Interviewer: The target is coactosin-like protein from Pterygota, with this sequence: MSVETVEGTEYDQIVLNGPKKVAMATSLDADAIREAYADVRSDTSETQWAVFKFDGQRIVCFAKGDEFDKFKEHFGENERAFGYIRVQTGDEMSKRQKFLFVTWVGPSVSVIQRAKMSTDKSMIKDIIKNFAVELQLEALSECDLSYFKEALNKAGGANYGTGVRDL

The starting binder is a nanobody (VHH), with this sequence: EVQLVESGGGLVKPGGSLRLSCAASGFIFSVASMAWFRQAPGKEREFVSKISHLGRTKYADSVKGRFTISRDNAKNSLYLQMNSLRAEDTAVYYCARVAINSDIEDAIWGQGTLVTVSS

Co-folded model of the target and the binder:
């Protein structure tokens, strides 16, 4: 029996009986994800969010936009998805831009796919590194702008000084 | 593989019209910013028009009011309607997928379609 590292995955498991199945190898459209990440972070861009989904074994940038209602429409009952979204926080005197990383696993997603989400999100987080809060959404009612702002407030910390707990 | 294929070029008299098309494949068209550039013989490639994934458009001053860029995300297609054509519009027209900052070095290009405006 030989020890092998599975190609194309960040969680290299040692397999004593040859290579792992190809169906378990998640990959990334890395350049597109990098570009979408930079796009959402740009203060001069019109883009406020990006959604990433699975095309077979490959995570791709599926959508980008600026309207929150369009963002939440991407989280379907049978889907796994990731979101990266810019949210304005604070008051009129100290507005701040914060970023959330969102994971979505729809209620009809299989047990196997649900279990893979932890390792799959780790792969995309190697590109999407800067965010204030990560949220794992389990219901569409949680995909709500007020809830996102509340989560950002609970995470605390603004960079401008006293009185920054202003979500 | 990313591919961009232009069509619709040809010979047209001054004052005439042409509609260019660009068929895109190998990427998610609806999230991409798309552009038209052109290159006349002996000149550098120059910007013509851009349309963002949200439908916002920009035009070079030399074509404003005469050219209209549009996209059809269901057909993975980019268009350029060119009206009131002038001899100065003679060039190879290129479809491009452009980066958010419009950096020409990061663009992906089609093969081009020739537009000739001549009497």
């Amino acid at each position: 029996m030989s020890v092998e590292t599975v190609e194309g995955t960040e969680y290299d498991q040692i397999v004593l009986n040859g290579p792992k199945k190809v169906a378990m190898a998640t990959s990334l459209d890395a350049d597109a994800i990098r570009e979408a990440y930079a796009d959402v972070r740009s203060d001069t861009s019109e883009t406020q969010w990006a959604v990433f989904k699975f095309d077979g074994q490959r995570i791709v940038c599926f959508a980008k936009g600026d309207e929150f209602d369009k963002f939440k429409e991407h989280f379907g009952e049978n889907e796994r998805a990731f979101g990266y979204i810019r949210v304005q926080t604070g008051d009129e005197m100290s507005k701040r831009q914060k970023f959330l990383f969102v994971t979505w696993v729809g209620p009809s997603v299989s047990v196997i796919q649900r279990a893979k989400m932890s390792t799959d999100k780790s792969m995309i987080k190697d590109i999407i590194k800067n965010f204030a809060v990560e949220l794992q959404l389990e219901a569409l009612s949680e995909c709500d702008l007020s809830y996102f702002k509340e989560a950002l407030n609970k995470a605390g910390g603004a960079n401008y000084g006293t009185g920054v707990r202003d979500l | 593989e990313v591919q961009l294929v232009e069509s619709g070029g040809g010979l047209v008299k001054p004052g005439g019209s042409l509609r260019l098309s660009c068929a895109a494949s190998g990427f998610i068209f609806s999230v991409a910013s798309m552009a038209w550039f052109r290159q006349a013989p002996g000149k550098e490639r120059e910007f013509v028009s851009k349309i963002s994934h949200l439908g916002r458009t920009k035009y070079a001053d030399s074509v404003k009011g005469r050219f209209t860029i549009s996209r059809d995300n269901a057909k993975n297609s980019l268009y350029l309607q060119m009206n009131s054509l002038r001899a100065e519009d003679t060039a190879v027209y290129y479809c491009a997928r452009v980066a958010i900052n419009s950096d020409i070095e990061d663009a992906i290009w089609g093969q081009g379609t020739l537009v000739t405006v001549s009497s």

Where do the two meet?

Designer: The structures and binding outcomes here all come from computer prediction, and none is measured. Residues are numbered sequentially along each chain, with no antibody numbering scheme. The target site spans a helical stretch that includes Glu35 and Asp39, a loop carrying Ser45, Glu46 and Thr47, and a strand from Val60 to Gly65, followed by Asp66. The nanobody's CDR1 lies against the strand, CDR2 meets the loop and the strand's end, and CDR3 reaches the helix.

Interviewer: Take that nanobody as the working design. Its His53, in CDR2, hydrogen-bonds to target Thr47 and rests against target Lys64. What does His53Asn do?

Designer: It is predicted to weaken binding greatly, so His53 stays. The variant cannot be placed reliably on the target, which leaves its contacts unknown. Asparagine can form hydrogen bonds too, but it is shorter and has no ring, so it may be unable to reach Thr47 while covering Lys64.

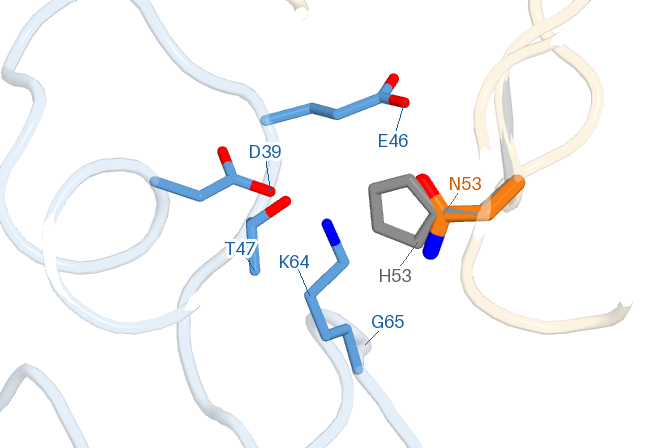
His53Asn is laid onto the working design's pose, with the old side chain in gray, the new one in orange and target residues, including Thr47 and Lys64, in blue. The close-ups each come from a single predicted structure, whose polar contacts are dashed; the description keeps to bonds found in a majority of the models.

Interviewer: How about His53Arg, which puts a longer side chain beside the same Thr47 and Lys64?

Designer: That variant is a far poorer predicted binder and is set aside. No dependable arrangement of the complex emerges. Arginine may be too long for the space histidine fills, and it would bring a positive charge near target Lys64.

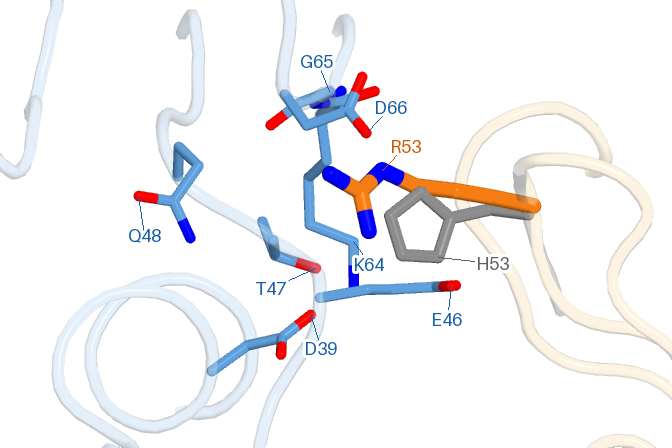
His53Arg is overlaid on the working design's pose near target Glu46, Thr47, Lys64 and Asp66.

Interviewer: In CDR1, Val31 sits against target Cys61, Ala63 and Lys64, and its backbone hydrogen-bonds to that lysine. What happens with Val31His?

Designer: The edit is predicted to be very harmful, and valine is kept. The binder's position becomes uncertain. My inference is that compact, nonpolar valine lets the backbone approach the strand, whereas a larger, more polar ring would hold it away.

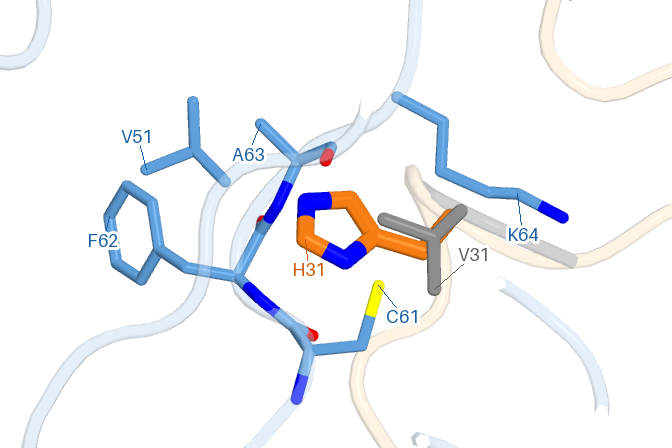
Val31His is superimposed on the working design's pose beside target Cys61, Ala63 and Lys64.

Interviewer: Ser52 in CDR2 makes a hydrogen bond to target Glu46. How does Ser52Pro fare?

Designer: Binding is predicted to weaken sharply, so the working design is unchanged. There is no trustworthy pose to inspect. Proline lacks serine's hydroxyl and also restricts the backbone, so either the lost hydrogen bond or a reshaped CDR2 could be responsible.

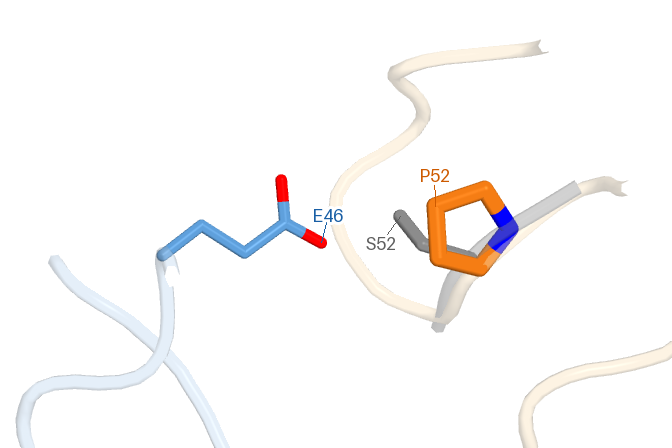
Ser52Pro is laid onto the working design's pose next to target Glu46.

Interviewer: His53Ala trims the binder residue that touches target Thr47 and Lys64 down to a methyl group. What follows?

Designer: A much poorer predicted binder, again without a settled pose, and histidine remains. Alanine is unlikely to crowd anything, which suggests that the histidine contributes something of its own, probably its hydrogen bond and the packing of its ring.

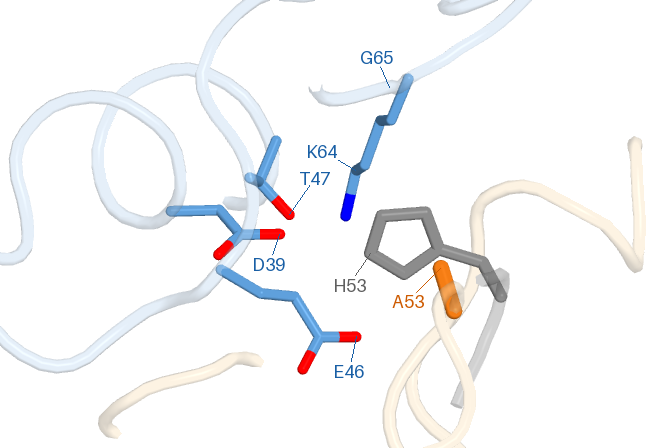
His53Ala is shown with target Asp39, Glu46, Thr47 and Lys64.

Interviewer: And Val31Tyr, where the binder's valine meets target Cys61, Ala63 and Lys64?

Designer: Tyrosine is predicted to be strongly harmful there and is not adopted. The complex is too uncertain to show contacts. Since histidine and tyrosine both do badly, the likely problem is bulk where the two backbones come close.

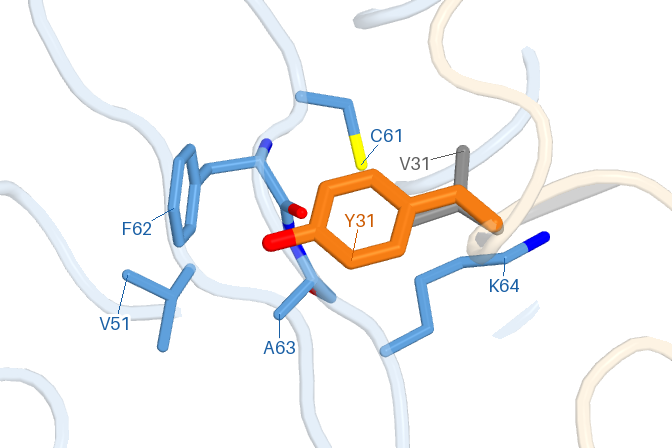
Val31Tyr is overlaid on the working design's pose by target Val51 and the strand from Cys61 to Lys64.

Interviewer: Leu54 in CDR2 lies against target Glu46 and Asp66. What about Leu54Lys?

Designer: It is predicted to weaken binding by a wide margin, so leucine stays. A positive charge might seem to suit those acidic neighbours, but the variant has no well-defined placement. Perhaps leucine's branched surface provides packing that a flexible, strongly hydrated lysine cannot replace.

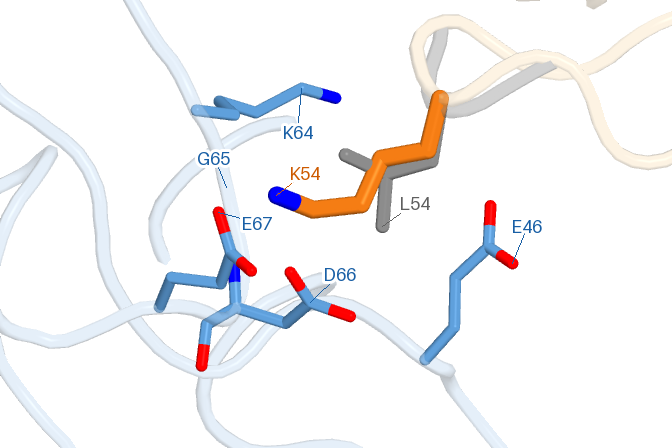
Leu54Lys is superimposed on the working design's pose near target Glu46, Gly65 and Asp66.

Interviewer: Ile28 in CDR1 only grazes target Cys61 and Phe62. What does Ile28Leu give?

Designer: A far poorer predicted binder with no reliable pose, so Ile28 is retained. Such light contacts do not explain so large an effect. Isoleucine branches closer to the backbone than leucine does and may help shape CDR1, but that is conjecture.

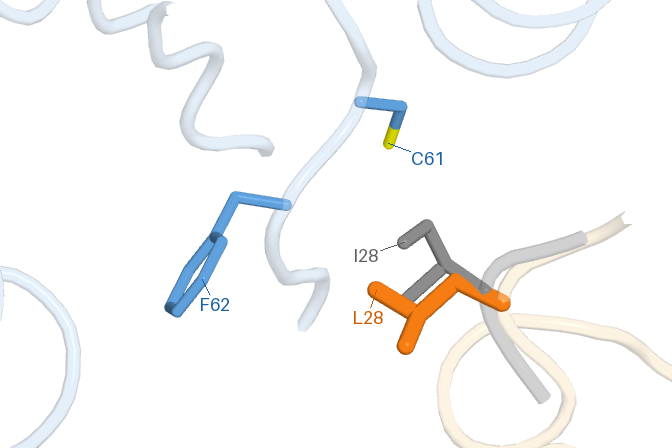
Ile28Leu is shown beside target Cys61 and Phe62.

Interviewer: Ser33, also in CDR1, has no consistent contact with the target. What is the outcome of Ser33Arg?

Designer: This edit is predicted to strengthen binding, and it joins the working design. Arg33 forms a salt bridge with target Asp39 and a hydrogen bond to target Ser45. Its length apparently carries it to partners that serine cannot reach. It also comes near the positive charge of target Lys64, a possible cost that the new interactions seem to outweigh.

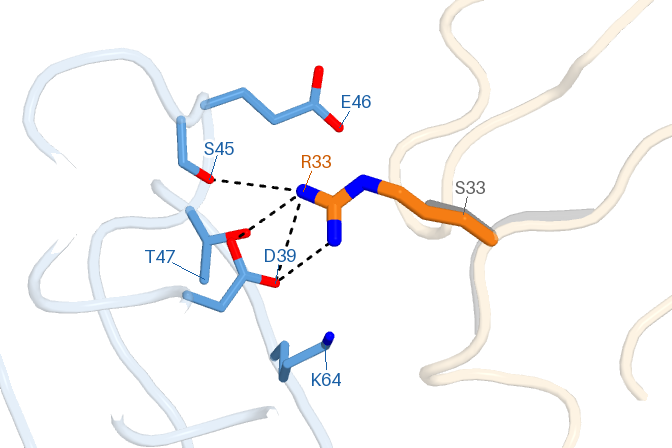
Ser33Arg is shown among target Asp39, Ser45, Glu46 and Lys64.

Interviewer: With Arg33 in place, consider Ala99Tyr in CDR3, where the alanine just brushes target Glu35.

Designer: That step is predicted to be harmless, though it brings no clear gain, and the working design keeps Ala99. The tyrosine lies against Glu35, and the binder's neighbouring Ile100 picks up contact with target Ser45. Added contact need not improve a design. Here it may be offset by the cost of shielding a charged glutamate from water.

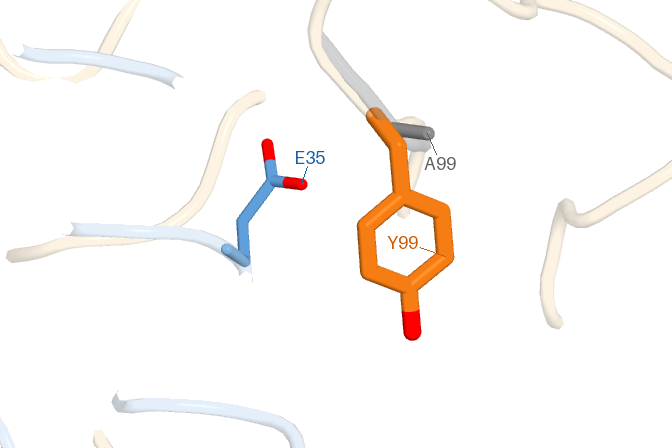
Ala99Tyr is shown next to target Glu35.

Interviewer: The binder's Arg33 pairs with target Asp39, hydrogen-bonds to target Ser45 and sits near target Lys64. What does Arg33Lys do?

Designer: Predicted binding is much weaker, so arginine stays. Lys33 holds no lasting contact with the target despite carrying the same charge. Arginine reaches farther, and its flat guanidinium group can donate hydrogen bonds in several directions, which probably lets it engage Asp39 and Ser45 together.

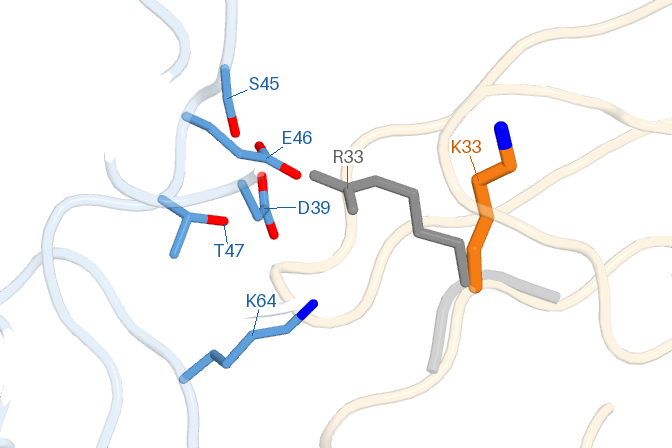
Arg33Lys is shown with target Asp39, Ser45, Glu46 and Lys64.

Interviewer: Arg33Met puts an uncharged chain in that same spot by target Asp39, Ser45 and Lys64. How does it compare?

Designer: It is predicted to be very harmful and is dropped. Met33 finds no stable partner on the target. Any repulsion from Lys64 is gone, but so are the salt bridge and hydrogen bond. Taken with serine and lysine, this suggests that the position needs both arginine's reach and its particular end group.

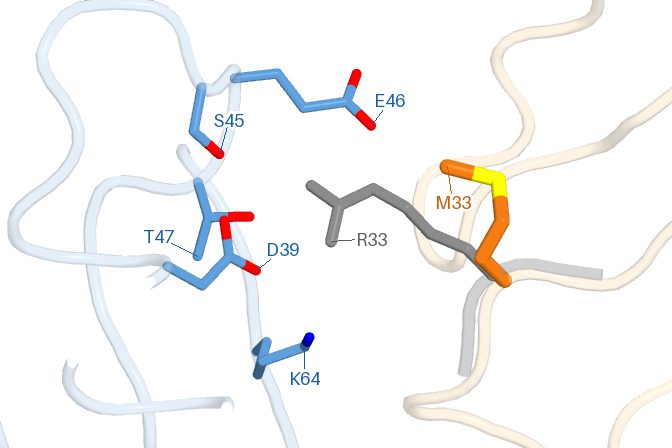
Arg33Met is shown near target Asp39, Ser45, Thr47 and Lys64.

Interviewer: Back in CDR2, what about His53Glu, at the histidine that contacts target Thr47 and Lys64?

Designer: Against the working design, it is a far poorer predicted binder, so His53 is kept. Glutamate could in principle pair with Lys64, but no credible pose supports that. It lacks the ring and would add negative charge near target Asp39 and Glu46. Asparagine, arginine, alanine and glutamate all fall short, which points to histidine's combination of shape and hydrogen bonding.

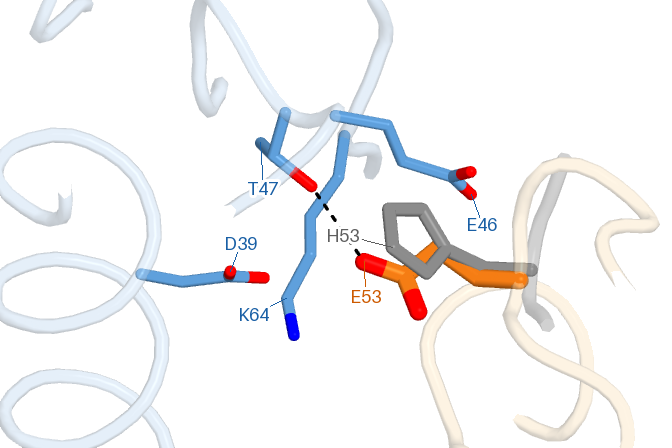
His53Glu is shown among target Asp39, Glu46, Thr47 and Lys64.

Interviewer: Lys58 in CDR2 makes no regular contact with the target. What comes of Lys58Tyr?

Designer: The edit is predicted to be helpful, and the working design now carries Ser33Arg + Lys58Tyr. Tyr58 touches target Glu46 only lightly, while the binder's Arg56 loses its salt bridge to that residue. These contacts do not readily account for the gain. Tyrosine might support the shape of CDR2, though that is a guess.

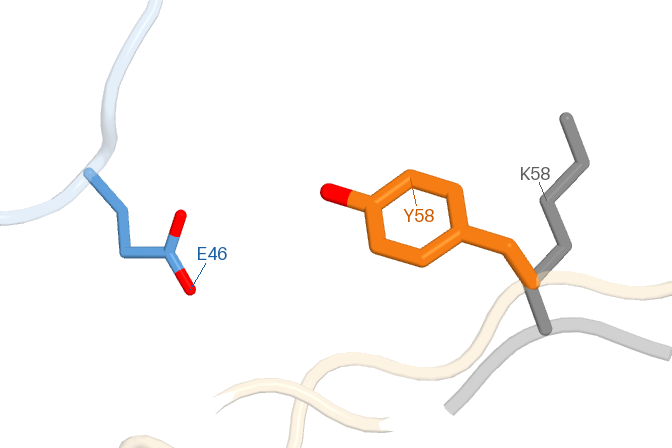
Lys58Tyr is shown beside target Glu46.

Interviewer: The binder's Ala32, in CDR1, has no persistent target contact. What does Ala32Tyr do?

Designer: It makes a better predicted binder and is carried forward. The binder's Tyr32 settles against the target's Ala32, a helix residue that happens to share its number. The ring probably spans a gap that a methyl group leaves open, and the small, nonpolar target residue offers it a surface to rest on.

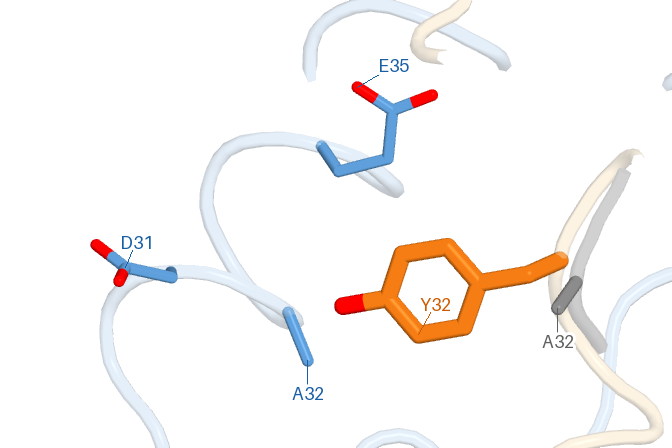
The binder's Ala32Tyr is shown with target Asp31, Ala32 and Glu35.

Interviewer: Which variant ranks highest overall?

Designer: The one with Ala32Tyr + Ser33Arg + Lys58Tyr, a far better predicted binder than the start, with a confidently modelled interface. Its sequence is: EVQLVESGGGLVKPGGSLRLSCAASGFIFSVYRMAWFRQAPGKEREFVSKISHLGRTYYADSVKGRFTISRDNAKNSLYLQMNSLRAEDTAVYYCARVAINSDIEDAIWGQGTLVTVSS

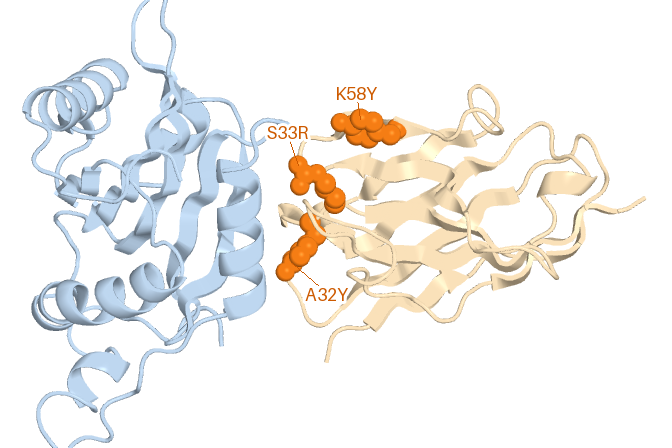
The whole final complex is shown with the target in pale blue, the binder in pale orange and the side chains that differ from the start as orange spheres.

Interviewer: So what does this target want from a binder?

Designer: The predictions favor a CDR1 that links the target's strand, helix and loop. On the strand, they favor compact, branched side chains: in the final model Ile28 rests on target Val60, and Val31 fits against target Cys61, Ala63 and Lys64 with its backbone hydrogen bond intact. They favor tyrosine at binder position 32 to reach the helix, and arginine at 33, which in that model forms salt bridges with target Asp39 and Glu46 and a hydrogen bond to Ser45.

In CDR2, they favor Ser52 for its hydrogen bond to target Glu46, His53 between target Thr47 and Lys64, and nonpolar Leu54 across target Glu46, Gly65 and Asp66. Tyrosine is preferred to lysine at 58, for unclear reasons. The binder's Arg56 ends up paired with target Asp66, and its Ile100 lies along target Glu35, Ala38 and Asp39 with a backbone hydrogen bond to Glu35, though no edit tests either position.

The predictions argue against large rings at binder position 31, proline at 52 and every tested replacement for His53. They also caution against trusting similarity or charge alone: leucine for Ile28, lysine for Arg33 and lysine for Leu54 are all predicted to weaken binding greatly. This largely acidic site appears to reward positive charge where the side chain has the reach and shape to meet specific partners.